The target is parvalbumin alpha from Triakis semifasciata.

Target sequence: PMTKVLKADDINKAISAFKDPGTFDYKRFFHLVGLKGKTDAQVKEVFEILDKDQSGFIEEEELKGVLKGFSAHGRDLNDTETKALLAAGDSDHDGKIGADEFAKMVAQA

Starting antibody Fv, numbered sequentially along each chain: VH: QITLKESGPTLVKPTQTLTLTCTVSGFSPGDLTAHWIRQPPGKALEWLGVIYDDDFKEYNAAFMSRLTITKDNSKNQVVLTMNNMDPVDTATYYCARLGDYITAFAYWGQGTLVTVSS VL: DIQMTQSPSSLSASVGDRVTITCKASQDIDDDLAWYQQKPGKAPKLLIYDATTRQTGVPDRFSGSGYGTDFTFTISSLQPEDIATYFCQQSDWDVYTFGQGTKLEIK

Folding the sequences together gives this model.
Amino acid sequence: PMTKVLKADDINKAISAFKDPGTFDYKRFFHLVGLKGKTDAQVKEVFEILDKDQSGFIEEEELKGVLKGFSAHGRDLNDTETKALLAAGDSDHDGKIGADEFAKMVAQA
Amino acid sequence: QITLKESGPTLVKPTQTLTLTCTVSGFSPGDLTAHWIRQPPGKALEWLGVIYDDDFKEYNAAFMSRLTITKDNSKNQVVLTMNNMDPVDTATYYCARLGDYITAFAYWGQGTLVTVSS
Amino acid sequence: DIQMTQSPSSLSASVGDRVTITCKASQDIDDDLAWYQQKPGKAPKLLIYDATTRQTGVPDRFSGSGYGTDFTFTISSLQPEDIATYFCQQSDWDVYTFGQGTKLEIK
Repeated sequence: PMTKVLKADDINKAISAFKDPGTFDYKRFFHLVGLKGKTDAQVKEVFEILDKDQSGFIEEEELKGVLKGFSAHGRDLNDTETKALLAAGDSDHDGKIGADEFAKMVAQA
Repeated sequence: QITLKESGPTLVKPTQTLTLTCTVSGFSPGDLTAHWIRQPPGKALEWLGVIYDDDFKEYNAAFMSRLTITKDNSKNQVVLTMNNMDPVDTATYYCARLGDYITAFAYWGQGTLVTVSS
Repeated sequence: DIQMTQSPSSLSASVGDRVTITCKASQDIDDDLAWYQQKPGKAPKLLIYDATTRQTGVPDRFSGSGYGTDFTFTISSLQPEDIATYFCQQSDWDVYTFGQGTKLEIK
């Protein structure tokens, strides 16, 4: 579970901050959830938890539910939020976010 | 080493405002994340709300119209304010905190009984 | 809101007995379930979290099991110091709901 790497109150704080549809900002989310201050190994561990099918990638449909990867009761992102997040992380334009792209998103946040 | 301690009045009249203070120590400097939970006599615990270290707050919907949680970083204090008190609000009030990596309250203050009576 | 229903409301048992308390959630909460001990006049003490994991310092006679909606708390061999009220608690991200408690007495 995500609490293996991230503090429970940090997760709750971050989910609460973006509970309203249309308000999601991934840079601010990564900061609030405590991911920005983690080591490269810890960031990879978070990615692996989000990559539930272990494909090595987070695809657009999985990205819609990315908040549920942090907390089971997290909301779905709307289409605008999902596309903005994918665009921010999908630097090679293959429609998905790999581990290296995810780490870069965290580093730039 | 980690401690939470509630303080404030033990008797409040109906319609008055309750103010309780939680003094927080033993956590990272400036991290005053704290939850407020109350327990009416003989009844289940009720979660009231939380303030996080970045001043984000979340309140139980049942209380949000009259509940405010704030903090004073210079005093390591988290403050609960609850307006329009009623005798049904008589309870022991706790401040509490989740364990770092668990979704359960590992740290509790001793609690303070607040009686709401004429 | 998720409702937590405990059974039984009270229980008497002898020292050495195996004691079982159950908690039922109104909807699926996976393993997001904690158990607390509360003695009169004291704050709750966390015993079990994530349904099955004992908190540091909690004796191994205390255990938890369950997943989804039905959860069980067990004291394998009741001790005199175990007189207390026991509560379950679920979390729904940052909303917390507690069971009404089970008062345990030693006869």

All structures and binding effects described here are computed predictions, not measurements.

What does heavy-chain p.Asp53Val do in CDR-H2?

Predicted affinity decreases, so the starting antibody remains the baseline. Asp53 forms a salt bridge with target Lys13, although it lies near the like-charged target Asp10. Valine only grazes the lysine, and heavy-chain Asp54 and Phe56 also lose their packing against it. This wider loosening may outweigh any relief of repulsion.

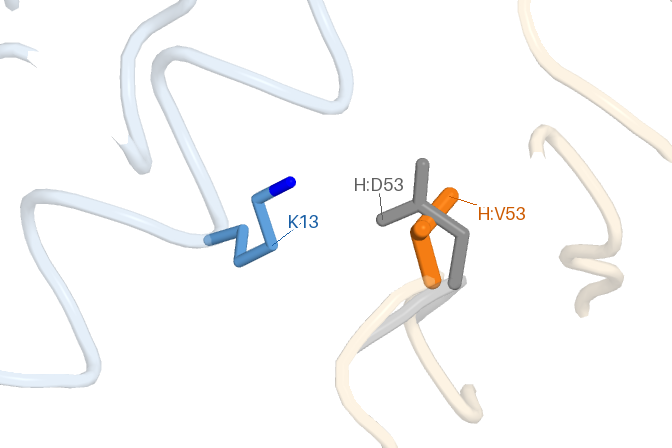
Heavy-chain p.Asp53Val beside target Lys13, with the old side chain gray, the new one orange and the target blue. Only one of the repeated predictions is pictured each time, with dashes for its possible hydrogen bonds; a bond that most other predictions lack is treated as absent in the text.

How do heavy-chain p.Ile102Arg and p.Thr103Ser fare together in CDR-H3?

The pair is predicted to be neutral and is not kept. Old and new side chains alike sit at the fringe of the interface, near target Thr3 or Ala8, and the arginine finds no acidic partner on the target.

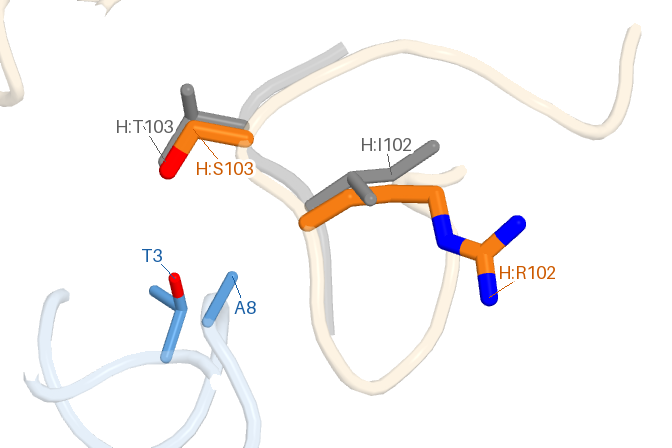
Heavy-chain p.Ile102Arg and p.Thr103Ser near target Thr3 and Ala8.

What about heavy-chain p.Thr103Glu with light-chain p.Trp93Ser?

This design comes out ahead in the prediction and becomes the baseline. Where Thr103 only brushes the target, the longer glutamate reaches target Asn12 and accepts a hydrogen bond. In CDR-L3, Trp93 covers target Ile15, Ser16, Lys19 and His73, while serine retains just a faint contact with His73. The new bond may drive the gain, but removing the bulky ring could also help.

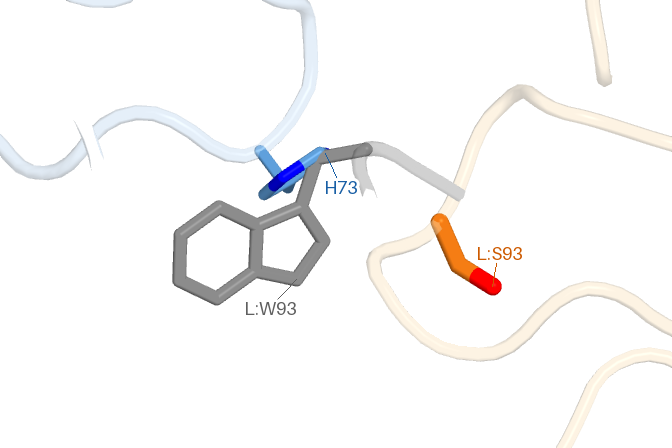
Light-chain p.Trp93Ser near target His73, with the old binder overlaid on the new pose.

What follows from light-chain p.Asp92Asn and p.Asp94Glu in CDR-L3?

Predicted affinity increases slightly, and both replacements join the baseline. Position 92 loses its charge and stays in marginal contact with target Ala72 and His73. Glu94 touches that histidine more lightly than Asp94 does. These contacts do not explain the small gain.

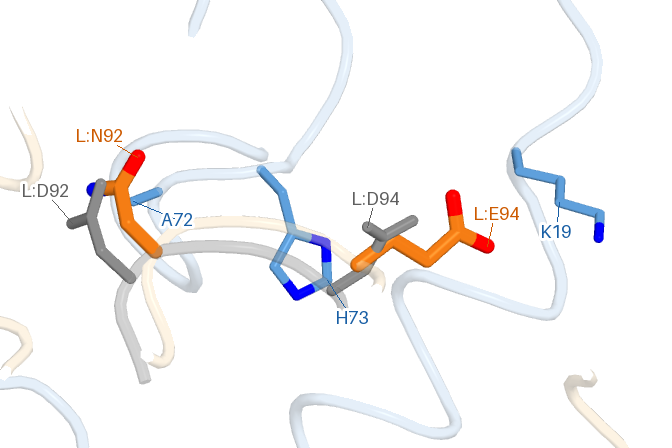
Light-chain p.Asp92Asn and p.Asp94Glu with target Lys19, Ala72 and His73.

How does heavy-chain p.Ile102Thr compare with the baseline?

It is computed to be unfavorable, so isoleucine stays. Both residues only skim target Ala8. Among the shifts nearby, heavy-chain Tyr101 loses its packing with target Val5, while heavy-chain Glu103 gains a hydrogen bond to target His73. The larger, nonpolar isoleucine may help shape CDR-H3, though its direct contacts offer no explanation.

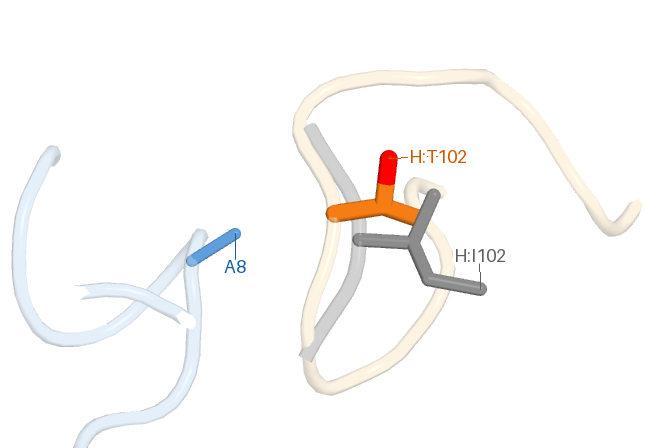
Heavy-chain p.Ile102Thr beside target Ala8.

What is the effect of heavy-chain p.Phe56Ile in CDR-H2?

The replacement is expected to enhance affinity and is carried forward. Phenylalanine rests against target Lys13, Ala17 and Leu32. Isoleucine keeps these contacts and adds target Ser16, while heavy-chain Asp54 now meets Leu32. A compact, branched hydrophobic side chain seems to fit this helical surface better than a flat ring.

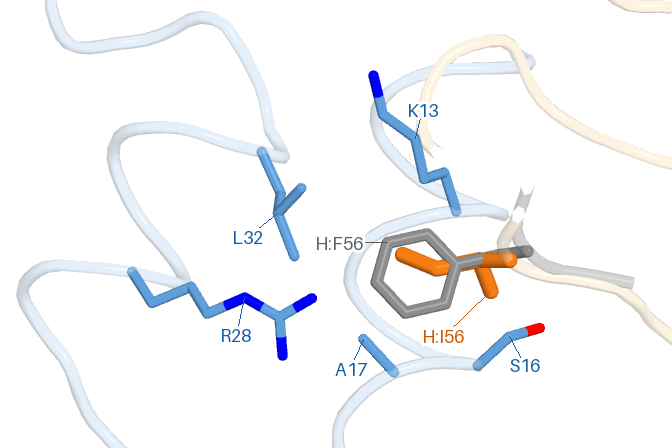
Heavy-chain p.Phe56Ile among target Lys13, Ser16, Ala17, Arg28 and Leu32.

What happens with heavy-chain p.Ile56Glu and p.Glu103Leu?

The combination is predicted to be deleterious and is dropped. Glu56 makes no lasting contact with the patch that isoleucine covers, and Leu103 cannot hydrogen bond through its side chain to target Asn12. Heavy-chain Asp54 also loses its salt bridge to target Lys13. Each replacement plausibly mismatches its site, but their costs cannot be separated.

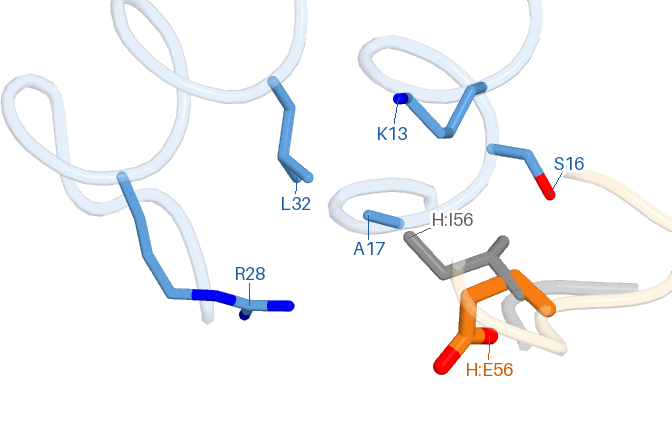
Heavy-chain p.Ile56Glu with target Lys13, Ala17 and Leu32.

Where does heavy-chain p.Ile56Trp stand?

It comes out behind in the prediction, and Ile56 is retained. Tryptophan hydrogen bonds to target Ser16 and still lies against target Ala17, but gives up target Lys13 and Leu32. The large ring may be unable to settle where isoleucine does, and the added bond apparently does not compensate.

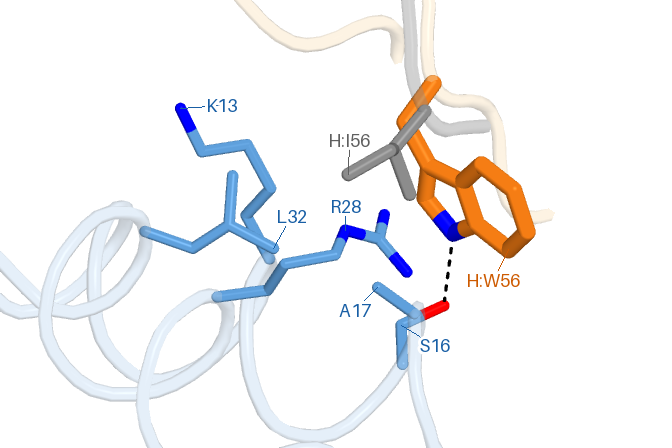
Heavy-chain p.Ile56Trp with target Lys13, Ser16, Ala17 and Leu32.

What does heavy-chain p.Tyr101Trp do in CDR-H3?

It is expected to reduce affinity, so tyrosine stays. Tyr101 lies along target Thr3, Val5, Leu6 and Lys7. Tryptophan keeps most of this, but exchanges the packing at Thr3 for a backbone hydrogen bond, and heavy-chain Ile56 loses target Ala17. The extra bulk may shift how the antibody sits.

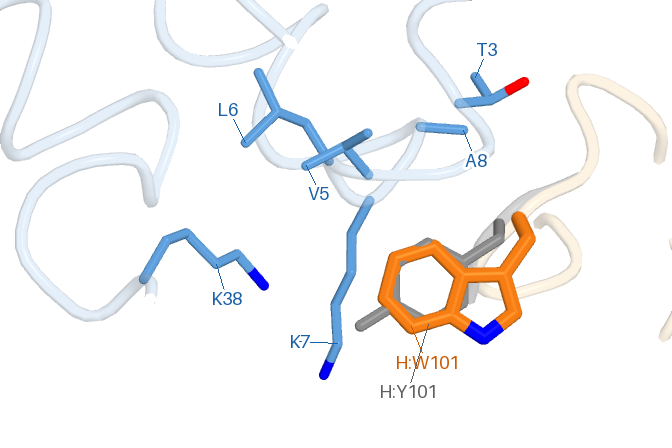
Heavy-chain p.Tyr101Trp along target Thr3, Val5, Leu6 and Lys7.

How do heavy-chain p.Tyr52His and light-chain p.Asp32Met fare?

Predicted affinity is about the same, and the baseline stands. In CDR-H2, histidine meets target Asp9, Asn12 and Lys13 just as tyrosine does, suggesting that a smaller ring can serve. In CDR-L1, methionine makes fuller contact with target Ala72 than aspartate does, without a net gain for the pair.

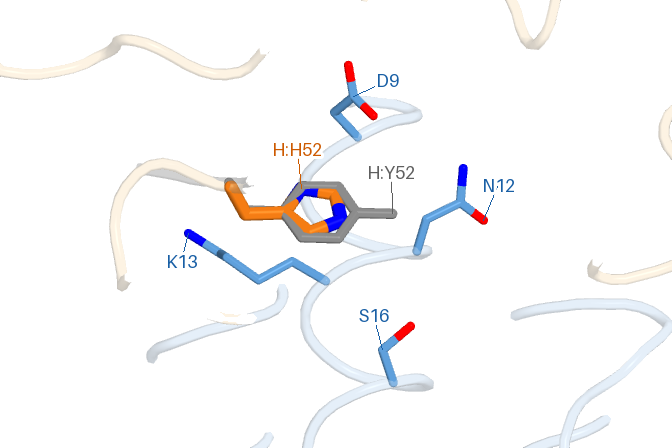
Heavy-chain p.Tyr52His with target Asp9, Asn12, Lys13 and Ser16.

What comes of heavy-chain p.Asp100Ser in CDR-H3?

It is predicted to be neutral and is not adopted. Either residue holds target Ala8 through a hydrogen bond between backbones, which probably makes the side chain less important. Heavy-chain Asp54 loses its contacts with target Lys13 and Leu32 at no evident cost.

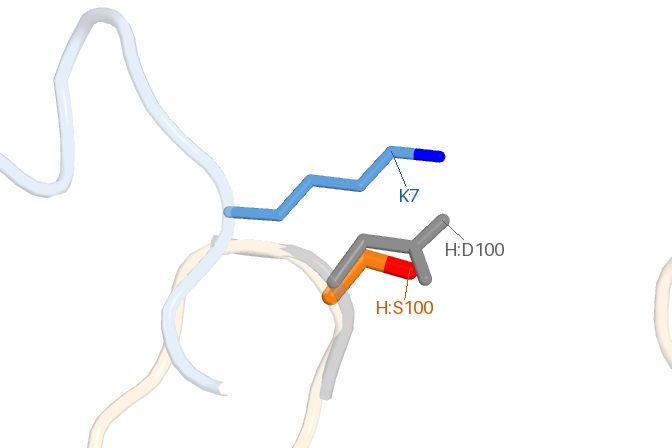
Heavy-chain p.Asp100Ser beside target Lys7.

What if heavy-chain p.Tyr52Trp is combined with heavy-chain p.Asp54Gly?

The design comes out level in the prediction, leaving the baseline unchanged. Trp52 keeps the tyrosine's contacts, adds hydrogen bonds to the side chain and backbone of target Asp9, and reaches target Ser16. Glycine gives up the packing and salt bridge of Asp54, and heavy-chain Asp53 also loses its bridge to target Lys13. Gains and losses may cancel.

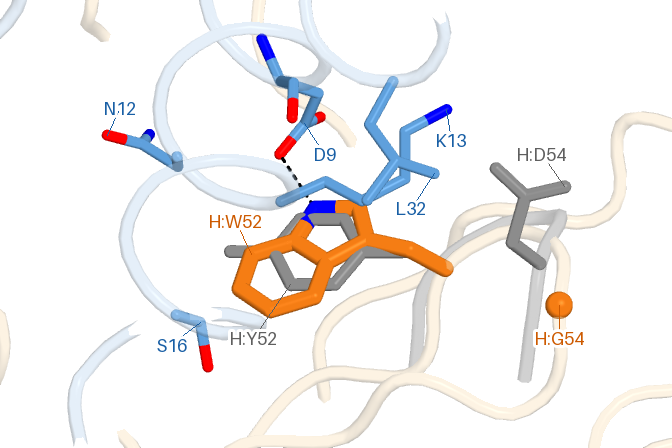
Heavy-chain p.Tyr52Trp and p.Asp54Gly with target Asp9, Asn12, Lys13, Ser16 and Leu32.

What is the result of heavy-chain p.Glu103Ala with light-chain p.Glu94Ile?

Predicted affinity decreases, and both glutamates stay. Alanine cannot supply the hydrogen bond to target Asn12, and Ile94 loses the contact that Glu94 makes with target His73 in the current baseline. This fits a useful role for the Asn12 bond, although the design does not isolate it.

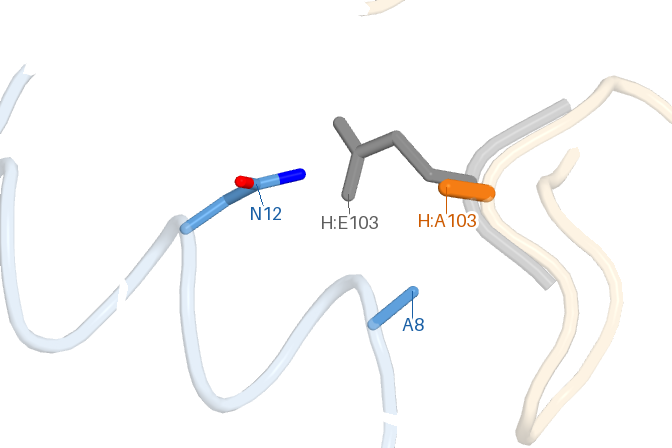
Heavy-chain p.Glu103Ala near target Ala8 and Asn12.

How about heavy-chain p.Asp54Tyr and p.Arg97Lys?

They are computed to make little difference and are not kept. Asp54 engages target Lys13 and Leu32, and Arg97 in CDR-H3 grazes target Asp9, whereas neither new residue holds a stable contact. Heavy-chain Asp53 loses its salt bridge too, so the charge pairs with Lys13 appear dispensable here.

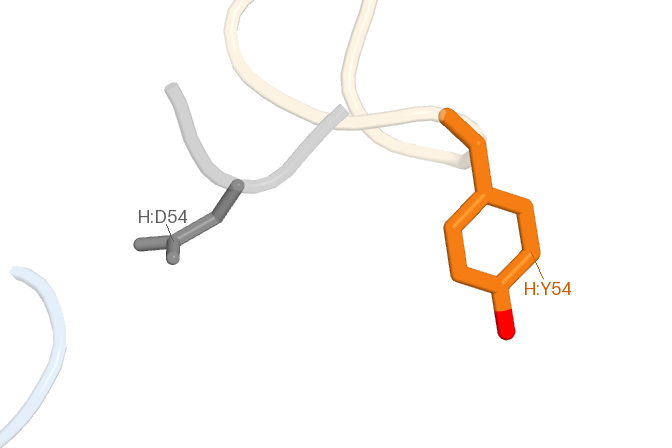
Heavy-chain p.Asp54Tyr, with the old binder overlaid on the new pose and no target residue near enough to draw.

What do light-chain p.Asn92Ser and p.Glu94Ser change?

Predicted affinity holds about steady, and the baseline stays. Position 92 loses the backbone hydrogen bond it now makes to target His73, but light-chain Ser91 and Ser93 form their own, and Ser94 still rests against the histidine. These bonds may offset losses elsewhere, including the salt bridge from heavy-chain Glu58 to target Lys19.

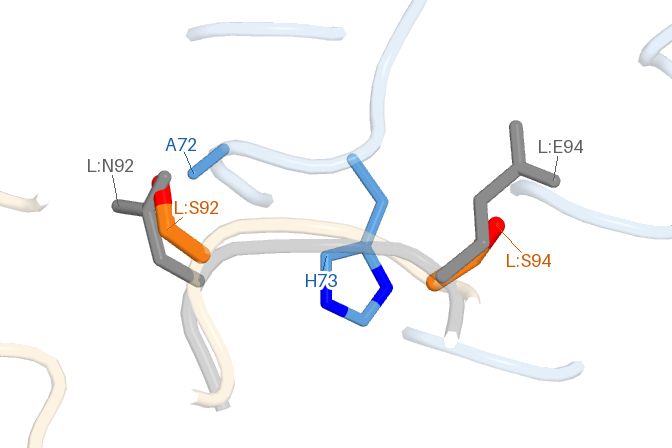
Light-chain p.Asn92Ser and p.Glu94Ser beside target Ala72 and His73.

How do heavy-chain p.Tyr101Phe and p.Ile102Thr perform together?

The pair is computed to be unfavorable and is set aside. Phe101 gains a backbone hydrogen bond to target Thr3 but loses target Val5, while position 102 remains peripheral. On an earlier baseline, p.Ile102Thr alone lowers predicted affinity and costs the same Val5 contact, so the missing tyrosine hydroxyl need not be responsible.

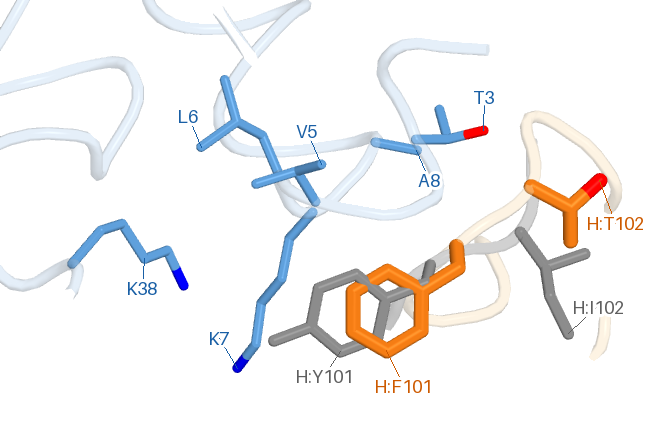
Heavy-chain p.Tyr101Phe and p.Ile102Thr along target Thr3, Val5, Leu6, Lys7 and Ala8.

Which design is best overall?

It carries heavy-chain p.Phe56Ile and p.Thr103Glu with light-chain p.Asp92Asn, p.Trp93Ser and p.Asp94Glu. It comes out far ahead of the starting antibody in the prediction, and its interface is modelled with confidence.

Its sequence: VH: QITLKESGPTLVKPTQTLTLTCTVSGFSPGDLTAHWIRQPPGKALEWLGVIYDDDIKEYNAAFMSRLTITKDNSKNQVVLTMNNMDPVDTATYYCARLGDYIEAFAYWGQGTLVTVSS VL: DIQMTQSPSSLSASVGDRVTITCKASQDIDDDLAWYQQKPGKAPKLLIYDATTRQTGVPDRFSGSGYGTDFTFTISSLQPEDIATYFCQQSNSEVYTFGQGTKLEIK

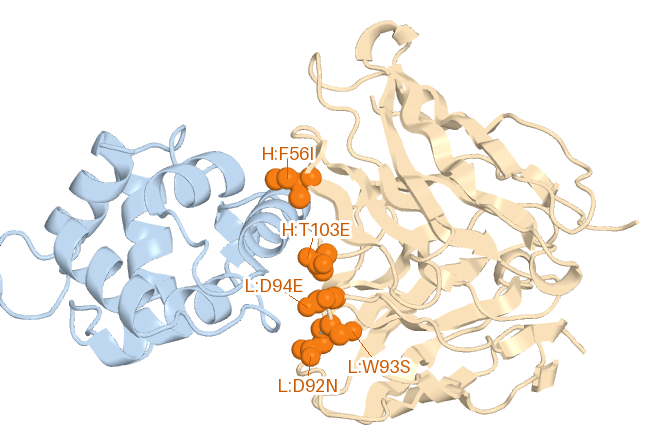
The whole final complex, with the target pale blue, the binder pale orange and side chains that differ from the start as orange spheres.

What does this target want from a binder?

The predictions favor a compact hydrophobic residue at heavy-chain 56, with isoleucine the best tried against target Lys13, Ser16, Ala17 and Leu32. They also favor heavy-chain Tyr101 along the target's N-terminal stretch, with Ile102 beside it. Heavy-chain Glu103 appears useful as a hydrogen-bond partner for target Asn12, though it is only ever changed alongside another residue.

Heavy-chain Thr33, His35 and Leu98 surround target Asp9, heavy-chain Glu58 engages target Ser16 and Lys19, and light-chain Tyr96 bonds to target Asn12, but none of these is varied. There seems to be latitude for other rings at heavy-chain 52, for uncharged residues at heavy-chain 54 and 100, and for small polar residues in CDR-L3 near target His73.

On the heavy chain, the predictions argue against valine at 53, tryptophan at 56 or 101, and threonine at 102. Paired replacements also caution, less directly, against glutamate at heavy-chain 56 and nonpolar side chains at heavy-chain 103 or light-chain 94.